A surface that mixes long, charged side chains with small hydrophobic patches poses an awkward problem: a binder must cover the greasy parts without taking polar groups out of water and leaving them unpaired. This site on 60S ribosomal protein L38, from the flowering-plant group Mesangiospermae, is such a surface, with helices rich in lysine and leucine beside a loop containing proline and glycine. The binder is an antibody Fv. All structures here are computer models, and all effects on binding are predicted from them rather than measured.

Target sequence: MPKQIHEIKDFLLTARRKDARSVRIKRTKDAVKFKVRCSRYLYTLCVHDTDKANKLKQSLPPGLNVQEV

Starting design: VH: QVQLVQSGAEVKKPGASVKVSCKASGYTSDVYLISWVRQAPGQGIEWMGWINTDFEVPNYAQKVQGRVTMTTDRSTSTAYMDLRSLRSDDTAVYYCARSRRGDGSPSYFGGAMDVWGQGTTVTVSS VL: DVVMTQSPLSLPVTLGQPASISCRSSQSLVLNNGENFLNWFQQRPGQSPRRLIYKASNRASGVPDRFSGSGSGTDFTLKISRVEAEDVGFYYCMQATKLNPTFGGGTKVEIK

Computed backbone of the complex, before any changes:
Amino acid sequence: MPKQIHEIKDFLLTARRKDARSVRIKRTKDAVKFKVRCSRYLYTLCVHDTDKANKLKQSLPPGLNVQEV
Amino acid sequence: QVQLVQSGAEVKKPGASVKVSCKASGYTSDVYLISWVRQAPGQGIEWMGWINTDFEVPNYAQKVQGRVTMTTDRSTSTAYMDLRSLRSDDTAVYYCARSRRGDGSPSYFGGAMDVWGQGTTVTVSS
Amino acid sequence: DVVMTQSPLSLPVTLGQPASISCRSSQSLVLNNGENFLNWFQQRPGQSPRRLIYKASNRASGVPDRFSGSGSGTDFTLKISRVEAEDVGFYYCMQATKLNPTFGGGTKVEIK
Repeated sequence: MPKQIHEIKDFLLTARRKDARSVRIKRTKDAVKFKVRCSRYLYTLCVHDTDKANKLKQSLPPGLNVQEV
Repeated sequence: QVQLVQSGAEVKKPGASVKVSCKASGYTSDVYLISWVRQAPGQGIEWMGWINTDFEVPNYAQKVQGRVTMTTDRSTSTAYMDLRSLRSDDTAVYYCARSRRGDGSPSYFGGAMDVWGQGTTVTVSS
Repeated sequence: DVVMTQSPLSLPVTLGQPASISCRSSQSLVLNNGENFLNWFQQRPGQSPRRLIYKASNRASGVPDRFSGSGSGTDFTLKISRVEAEDVGFYYCMQATKLNPTFGGGTKVEIK
């Protein structure tokens, strides 16, 4: 069941969790959606600012499997 | 290029706090992480933490967790490291170092600590 | 955290001769893209550290070509092909592959 995250800071902290496995990034015309898969939940963040979305992608922890769809 | 200039030497008593500043100048848009390390007299280098300057999200070493706060001020391009509840074994030279914004690889540490501040001596004594 | 072990702790060298410093990690430092975020730093007496090598084998800007890095996975080496007097000081490896970077204990290079 997806859970929504509203702040970039909270998404980064979630992506740093030991049980975070992968991040999926989907770019639409309105926003960039980031989804981090953890053991129990898929956490979703919507980023509307393209520059912030690019910076967030660069800030993801090393070792995560990152897929753009 | 980027230069990092740190605040001056500090002498503190046990139980006090110290706040060290690290001001970036030059091409500062390329500053991605500011890392803080320390070096006790005659000892090696110990990592204390880093802070992401885009989102102001820190990561602290376990040894100093709970005693340290790292912040940034984007308007002045300055990073701060505030260490509380000082002990004599906190006596060290404290350095800031930047990591460059990524080149397409995982960006946390691909360009890690390529520019260093001059160091700030903190002496904690009775 | 990843433990970084350097050897030797002290390395007396003769001017003009090669020097070699070993760094071993407790975990593999290879990322999915094949890169190793292993760095080497030089600290001359009384100075801030200076980066010599990044990504295991890439020489940083302004670093003389007598410095070279090699290795992958868990075993890494810094070589100085011909030691000069200015190379005296401490050398540290640092892994940046994991979220928390960690340094080796350092190697003192001195002229005998």

Numbering runs sequentially along each chain rather than following an antibody scheme. Binder residues are marked VH or VL, and unmarked residues belong to the target.

At the outset, VH F55 lies against I8, L12, K55 and L56, while VH Y108 covers S59 through P62 and hydrogen-bonds to R16. Each candidate is built from the working design, the best so far, and compared with it.

With VH V57→H, predicted binding comes out weaker than for the starting design. The valine, in CDR-H2, rests against K9. Histidine instead meets L12, L13 and R16 and hydrogen-bonds to the arginine, while VH Y108 loses touch with L60. Placing a polar ring against leucines may cost more than the new bond returns. Valine stays.

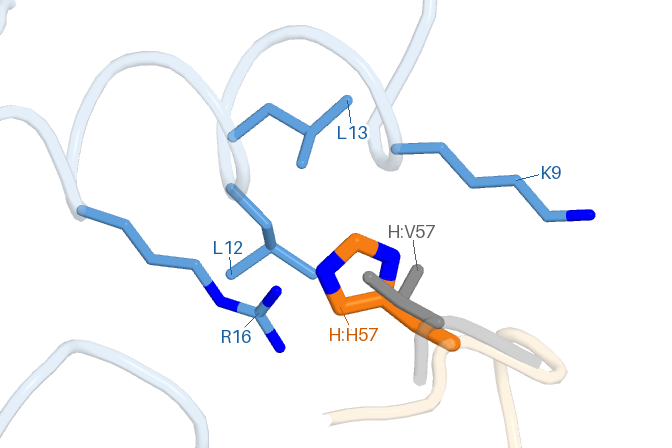
VH V57→H near K9, L12, L13 and R16, with the old side chain gray, the new one orange and target residues blue. Here and below, any dashes link polar atoms that lie close in one sampled model; only those that persist from model to model count as bonds in the text.

In the variant with VL N32→Y and VL T97→S, the bond with the target is predicted to be far stronger. The asparagine, in CDR-L1, only grazes G63, whereas tyrosine lies along G63, L64 and N65. VL position 97 makes marginal contact before and after, and VL L99 gains contact with P61. Glycine leaves the backbone accessible to a flat ring, which makes tyrosine a plausible contributor, though neither mutation is tested alone. Both enter the working design.

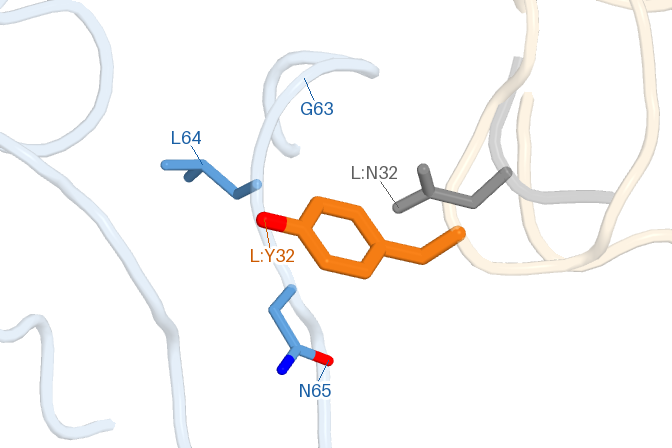
VL N32→Y beside G63, L64 and N65.

Consider VH F55→V with VL L31→W and VL S97→L, which together worsen predicted binding greatly. The model finds no reliable placement for this candidate, so its contacts are unknown. Valine may be too short to fill the phenylalanine's place among I8, L12 and L56, or the two enlarged VL side chains may crowd the loop around P62. None is kept.

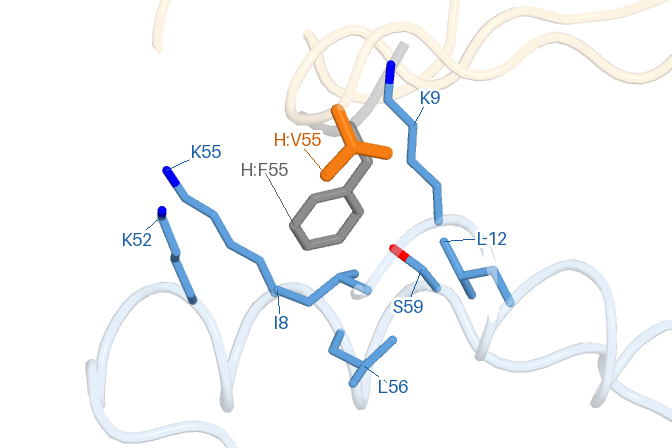
VH F55→V, overlaid on the earlier design's pose, among I8, L12, K55, L56 and S59.

VL L99→K probably impairs binding, according to the model. Like leucine, lysine at this CDR-L3 position touches R16 and P61, and it adds a hydrogen bond to the R17 backbone. However, it brings positive charge to an already basic stretch, which may outweigh that bond. Leucine stays.

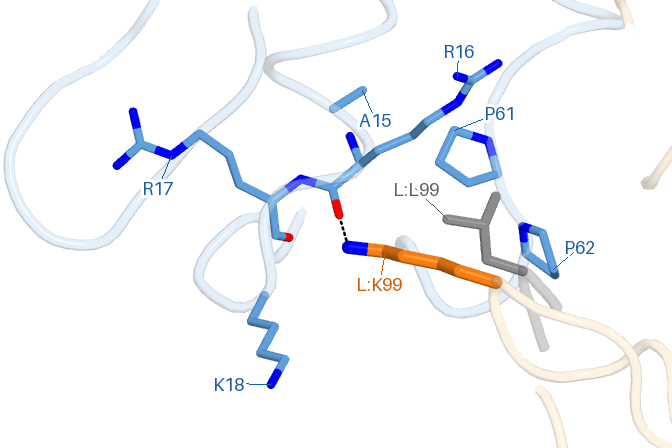
VL L99→K near R16, R17, K18 and P61.

If the binder takes on VH Y108→V, its engagement with the target is expected to be enhanced. In the working design, this CDR-H3 tyrosine now lies against Q58 and S59. Valine keeps the Q58 contact and forms a backbone-to-backbone hydrogen bond with it. Elsewhere, VH D54 gains a salt bridge to K55, VH V31 meets K55 and Q58, and VH R101 no longer sits near the like charge of K55, although VH Y32 lets go of S59. The smaller side chain seems to let the loops settle differently on the helix. The mutation is carried forward.

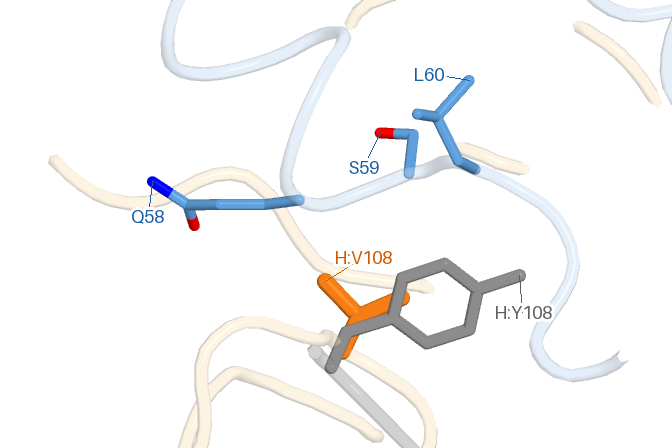
VH Y108→V beside Q58, S59 and L60.

With VH V31→N and VL A60→D, computed binding comes out about equal to the working design's. The CDR-H1 valine leans on K55 and Q58; asparagine still touches K55 and hydrogen-bonds to its backbone, and to Q58 and S59. Those bonds may merely replace ones made with water. VL position 60 has no lasting target contact in either form. Neither mutation is kept.

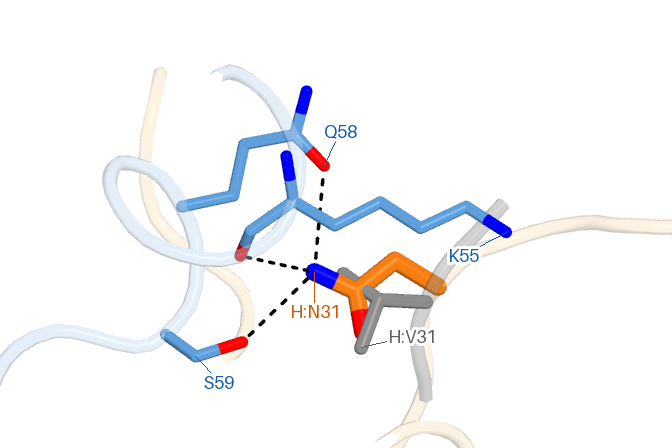
VH V31→N beside K55, Q58 and S59.

In the variant with VH S105→D, VH P106→T and VL K98→R, the modelled bond is about as strong as in the working design. Before and after, the first position has no stable contact, the second brushes K57 and Q58, and the third brushes P62. Such peripheral side chains seem to have little leverage, and the candidate is set aside.

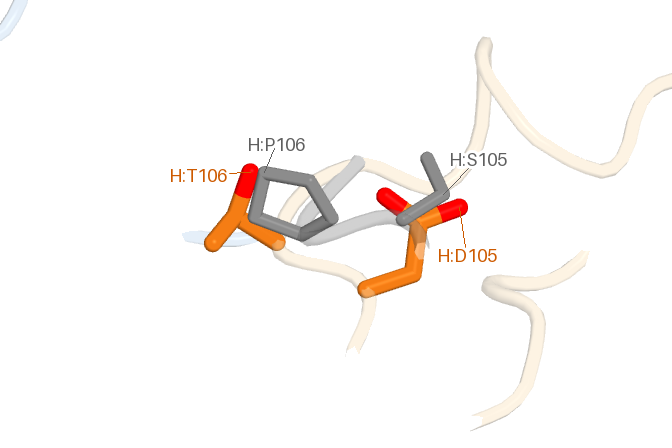
VH S105→D and VH P106→T, with no target residue close enough to draw.

Consider VH V31→N on its own, which tends to leave predicted binding alone. The same hydrogen bonds to K55, Q58 and S59 appear, again without benefit, so the earlier VL A60→D was probably not masking a gain. Valine remains.

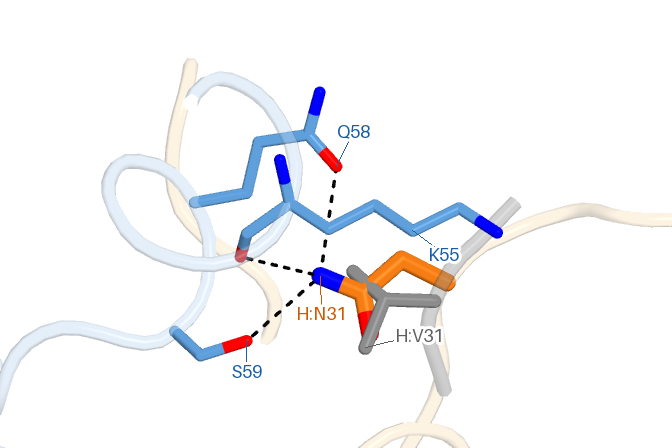
VH V31→N as a single mutation, with K55, Q58 and S59.

Combining VH P58→A, VH N59→S and VL Y32→T probably impairs binding, as modelled. The backbone hydrogen bond from VH position 58 to R16 disappears, while its neighbor only skims R16 either way. Threonine in VL reaches N65 but leaves G63 and L64 uncovered. Either loss could account for the result, and the working design stands.

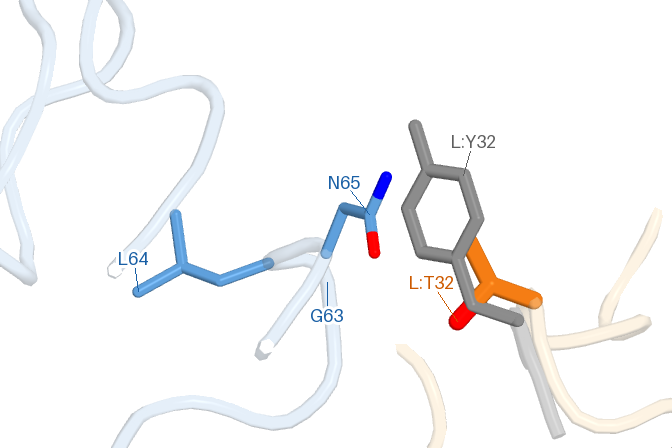
VL Y32→T beside G63, L64 and N65.

If the binder takes on VH V31→S and VH F109→I, its engagement is predicted to be impaired. Serine scarcely reaches K55 and Q58, where valine rested. Isoleucine still touches P62, but may suit proline less well than an aromatic face does. New hydrogen bonds from VH S107 to the backbone of Q58 and L60 apparently do not compensate. Both mutations are dropped.

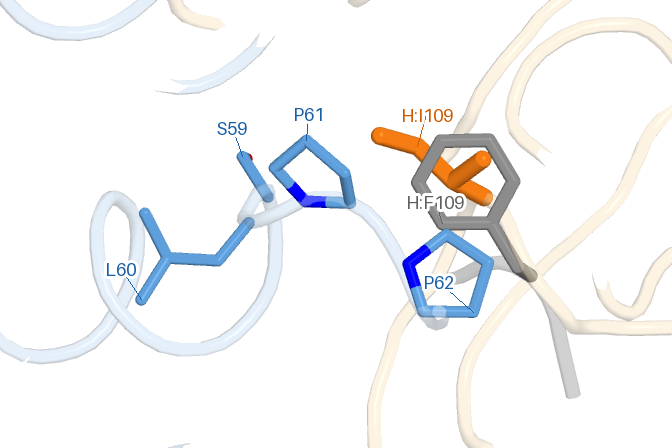
VH F109→I near S59, L60, P61 and P62.

With VH P106→T alone, predicted binding comes out about level. Threonine, like proline, only grazes K57 and Q58, and a lost contact between VH V57 and L13 has no evident cost. CDR-H3 does not appear to need proline's rigidity here, but with nothing gained, proline stays.

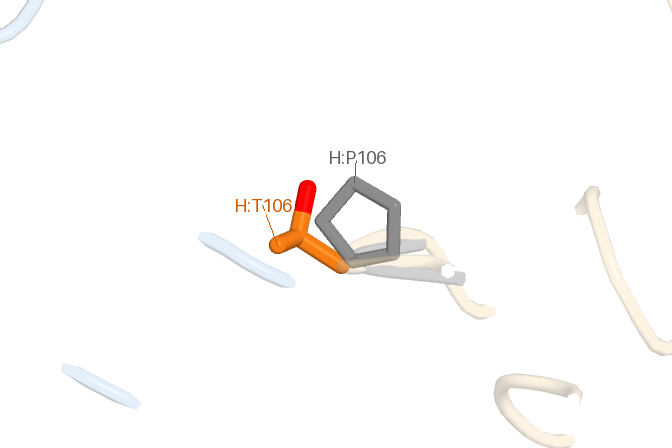
VH P106→T, with no target residue near enough to show.

In the variant with VL Y32→F and VL L99→M, the computed bond is about as strong as before. Phenylalanine covers G63, L64 and N65 as tyrosine does, suggesting that the hydroxyl is dispensable. Methionine preserves leucine's contacts with R16 and P61. The working design is unchanged.

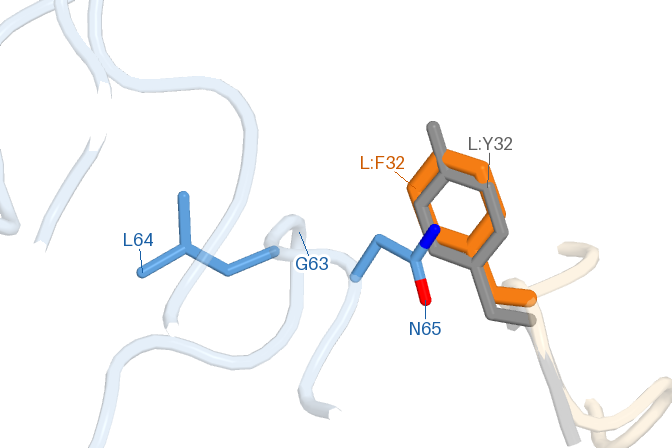
VL Y32→F beside G63, L64 and N65.

Consider VH Y32→S with VH P106→S, a pair that tends to leave modelled binding where it is. This tyrosine no longer has a steady hold on the target, nor does its replacement, and VH position 106 stays marginal. VH V31 loses its contacts and VH R101 again approaches K55; the contacts do not explain why this costs so little. The pair is not adopted.

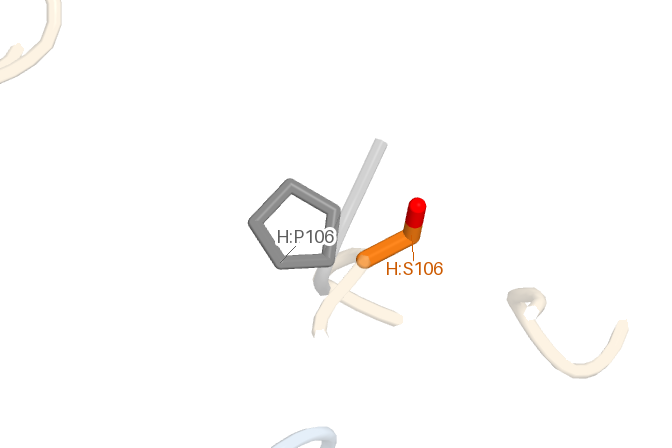
VH P106→S, with no target residue within drawing distance.

VL L99→V probably makes no difference to predicted binding. Valine touches R16 and P61 as leucine and methionine do, which supports the idea that lysine's trouble was its charge. Leucine is retained.

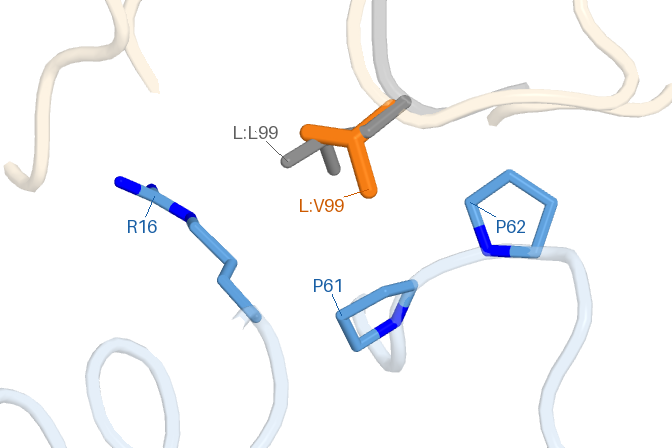
VL L99→V near R16, P61 and P62.

If the binder takes on VH V31→D, its engagement is expected to weaken. Aspartate keeps valine's contact with K55, but forms no salt bridge and loses Q58. Since the similarly sized asparagine is tolerated, the likely cost is a partly buried charge without a partner. Valine stays.

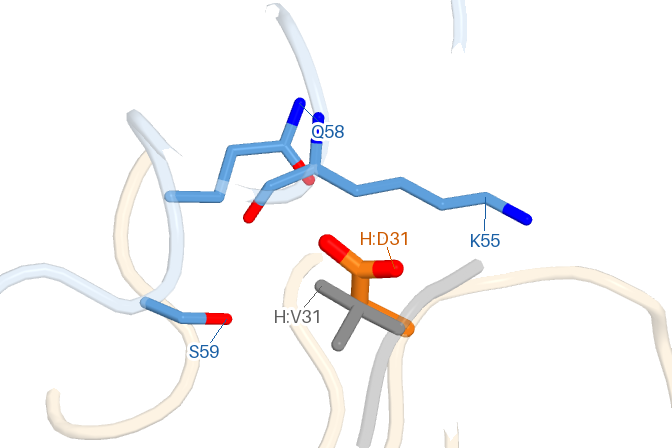
VH V31→D beside K55, Q58 and S59.

With VH D54→Y, VL N36→I and VL F37→L, predicted binding comes out stronger than for the working design. The CDR-H2 tyrosine gives up aspartate's salt bridge and lies against both K52 and K55, perhaps using the lysines' hydrocarbon stems. VH S107 also gains contact with Q58. Neither VL position steadily touches the target before or after, but they could shape CDR-L1, so the credit cannot be divided. All three are kept.

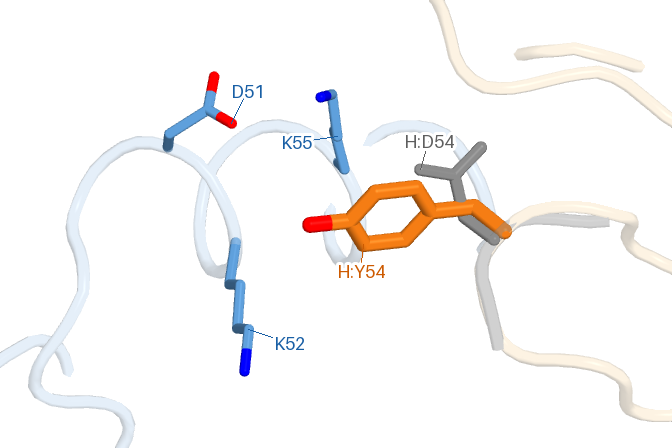
VH D54→Y near D51, K52 and K55.

This candidate is the best overall and is predicted to bind far better than the start, with a confidently modelled interface. It carries VH D54→Y, VH Y108→V, VL N32→Y, VL N36→I, VL F37→L and VL T97→S.

Final design: VH: QVQLVQSGAEVKKPGASVKVSCKASGYTSDVYLISWVRQAPGQGIEWMGWINTYFEVPNYAQKVQGRVTMTTDRSTSTAYMDLRSLRSDDTAVYYCARSRRGDGSPSVFGGAMDVWGQGTTVTVSS VL: DVVMTQSPLSLPVTLGQPASISCRSSQSLVLYNGEILLNWFQQRPGQSPRRLIYKASNRASGVPDRFSGSGSGTDFTLKISRVEAEDVGFYYCMQASKLNPTFGGGTKVEIK

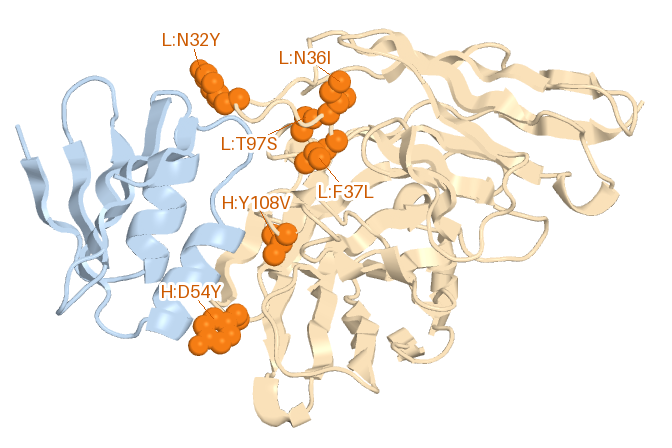
The final complex, with the target pale blue, the binder pale orange and side chains that differ from the start as orange spheres.

Against this target, the predictions favor designs with aromatic rings at several points: tyrosine or phenylalanine at VL position 32 over G63 to N65, VH F55 among I8, L12 and L56, VH Y54 along K52 and K55, and VH F109 on P62. Each of these preferences is inferred from combined mutations. Single mutations favor valine over tyrosine at VH position 108, beside Q58, and over histidine at VH position 57. VL position 99 accepts leucine, valine or methionine, and VH position 31 accepts valine or asparagine. Hydrogen bonds from VH N52 to S59, VH R101 to Q58 and the VH P58 backbone to R16 supplement this packing.

The predictions disfavor positive charge at VL position 99, negative charge at VH position 31, and the combinations that remove the ring from VH F55, VH F109 or VL Y32. Extra hydrogen bonds alone are no sign of progress here; the favored designs lay uncharged, well-fitting side chains across the helices and the adjoining loop.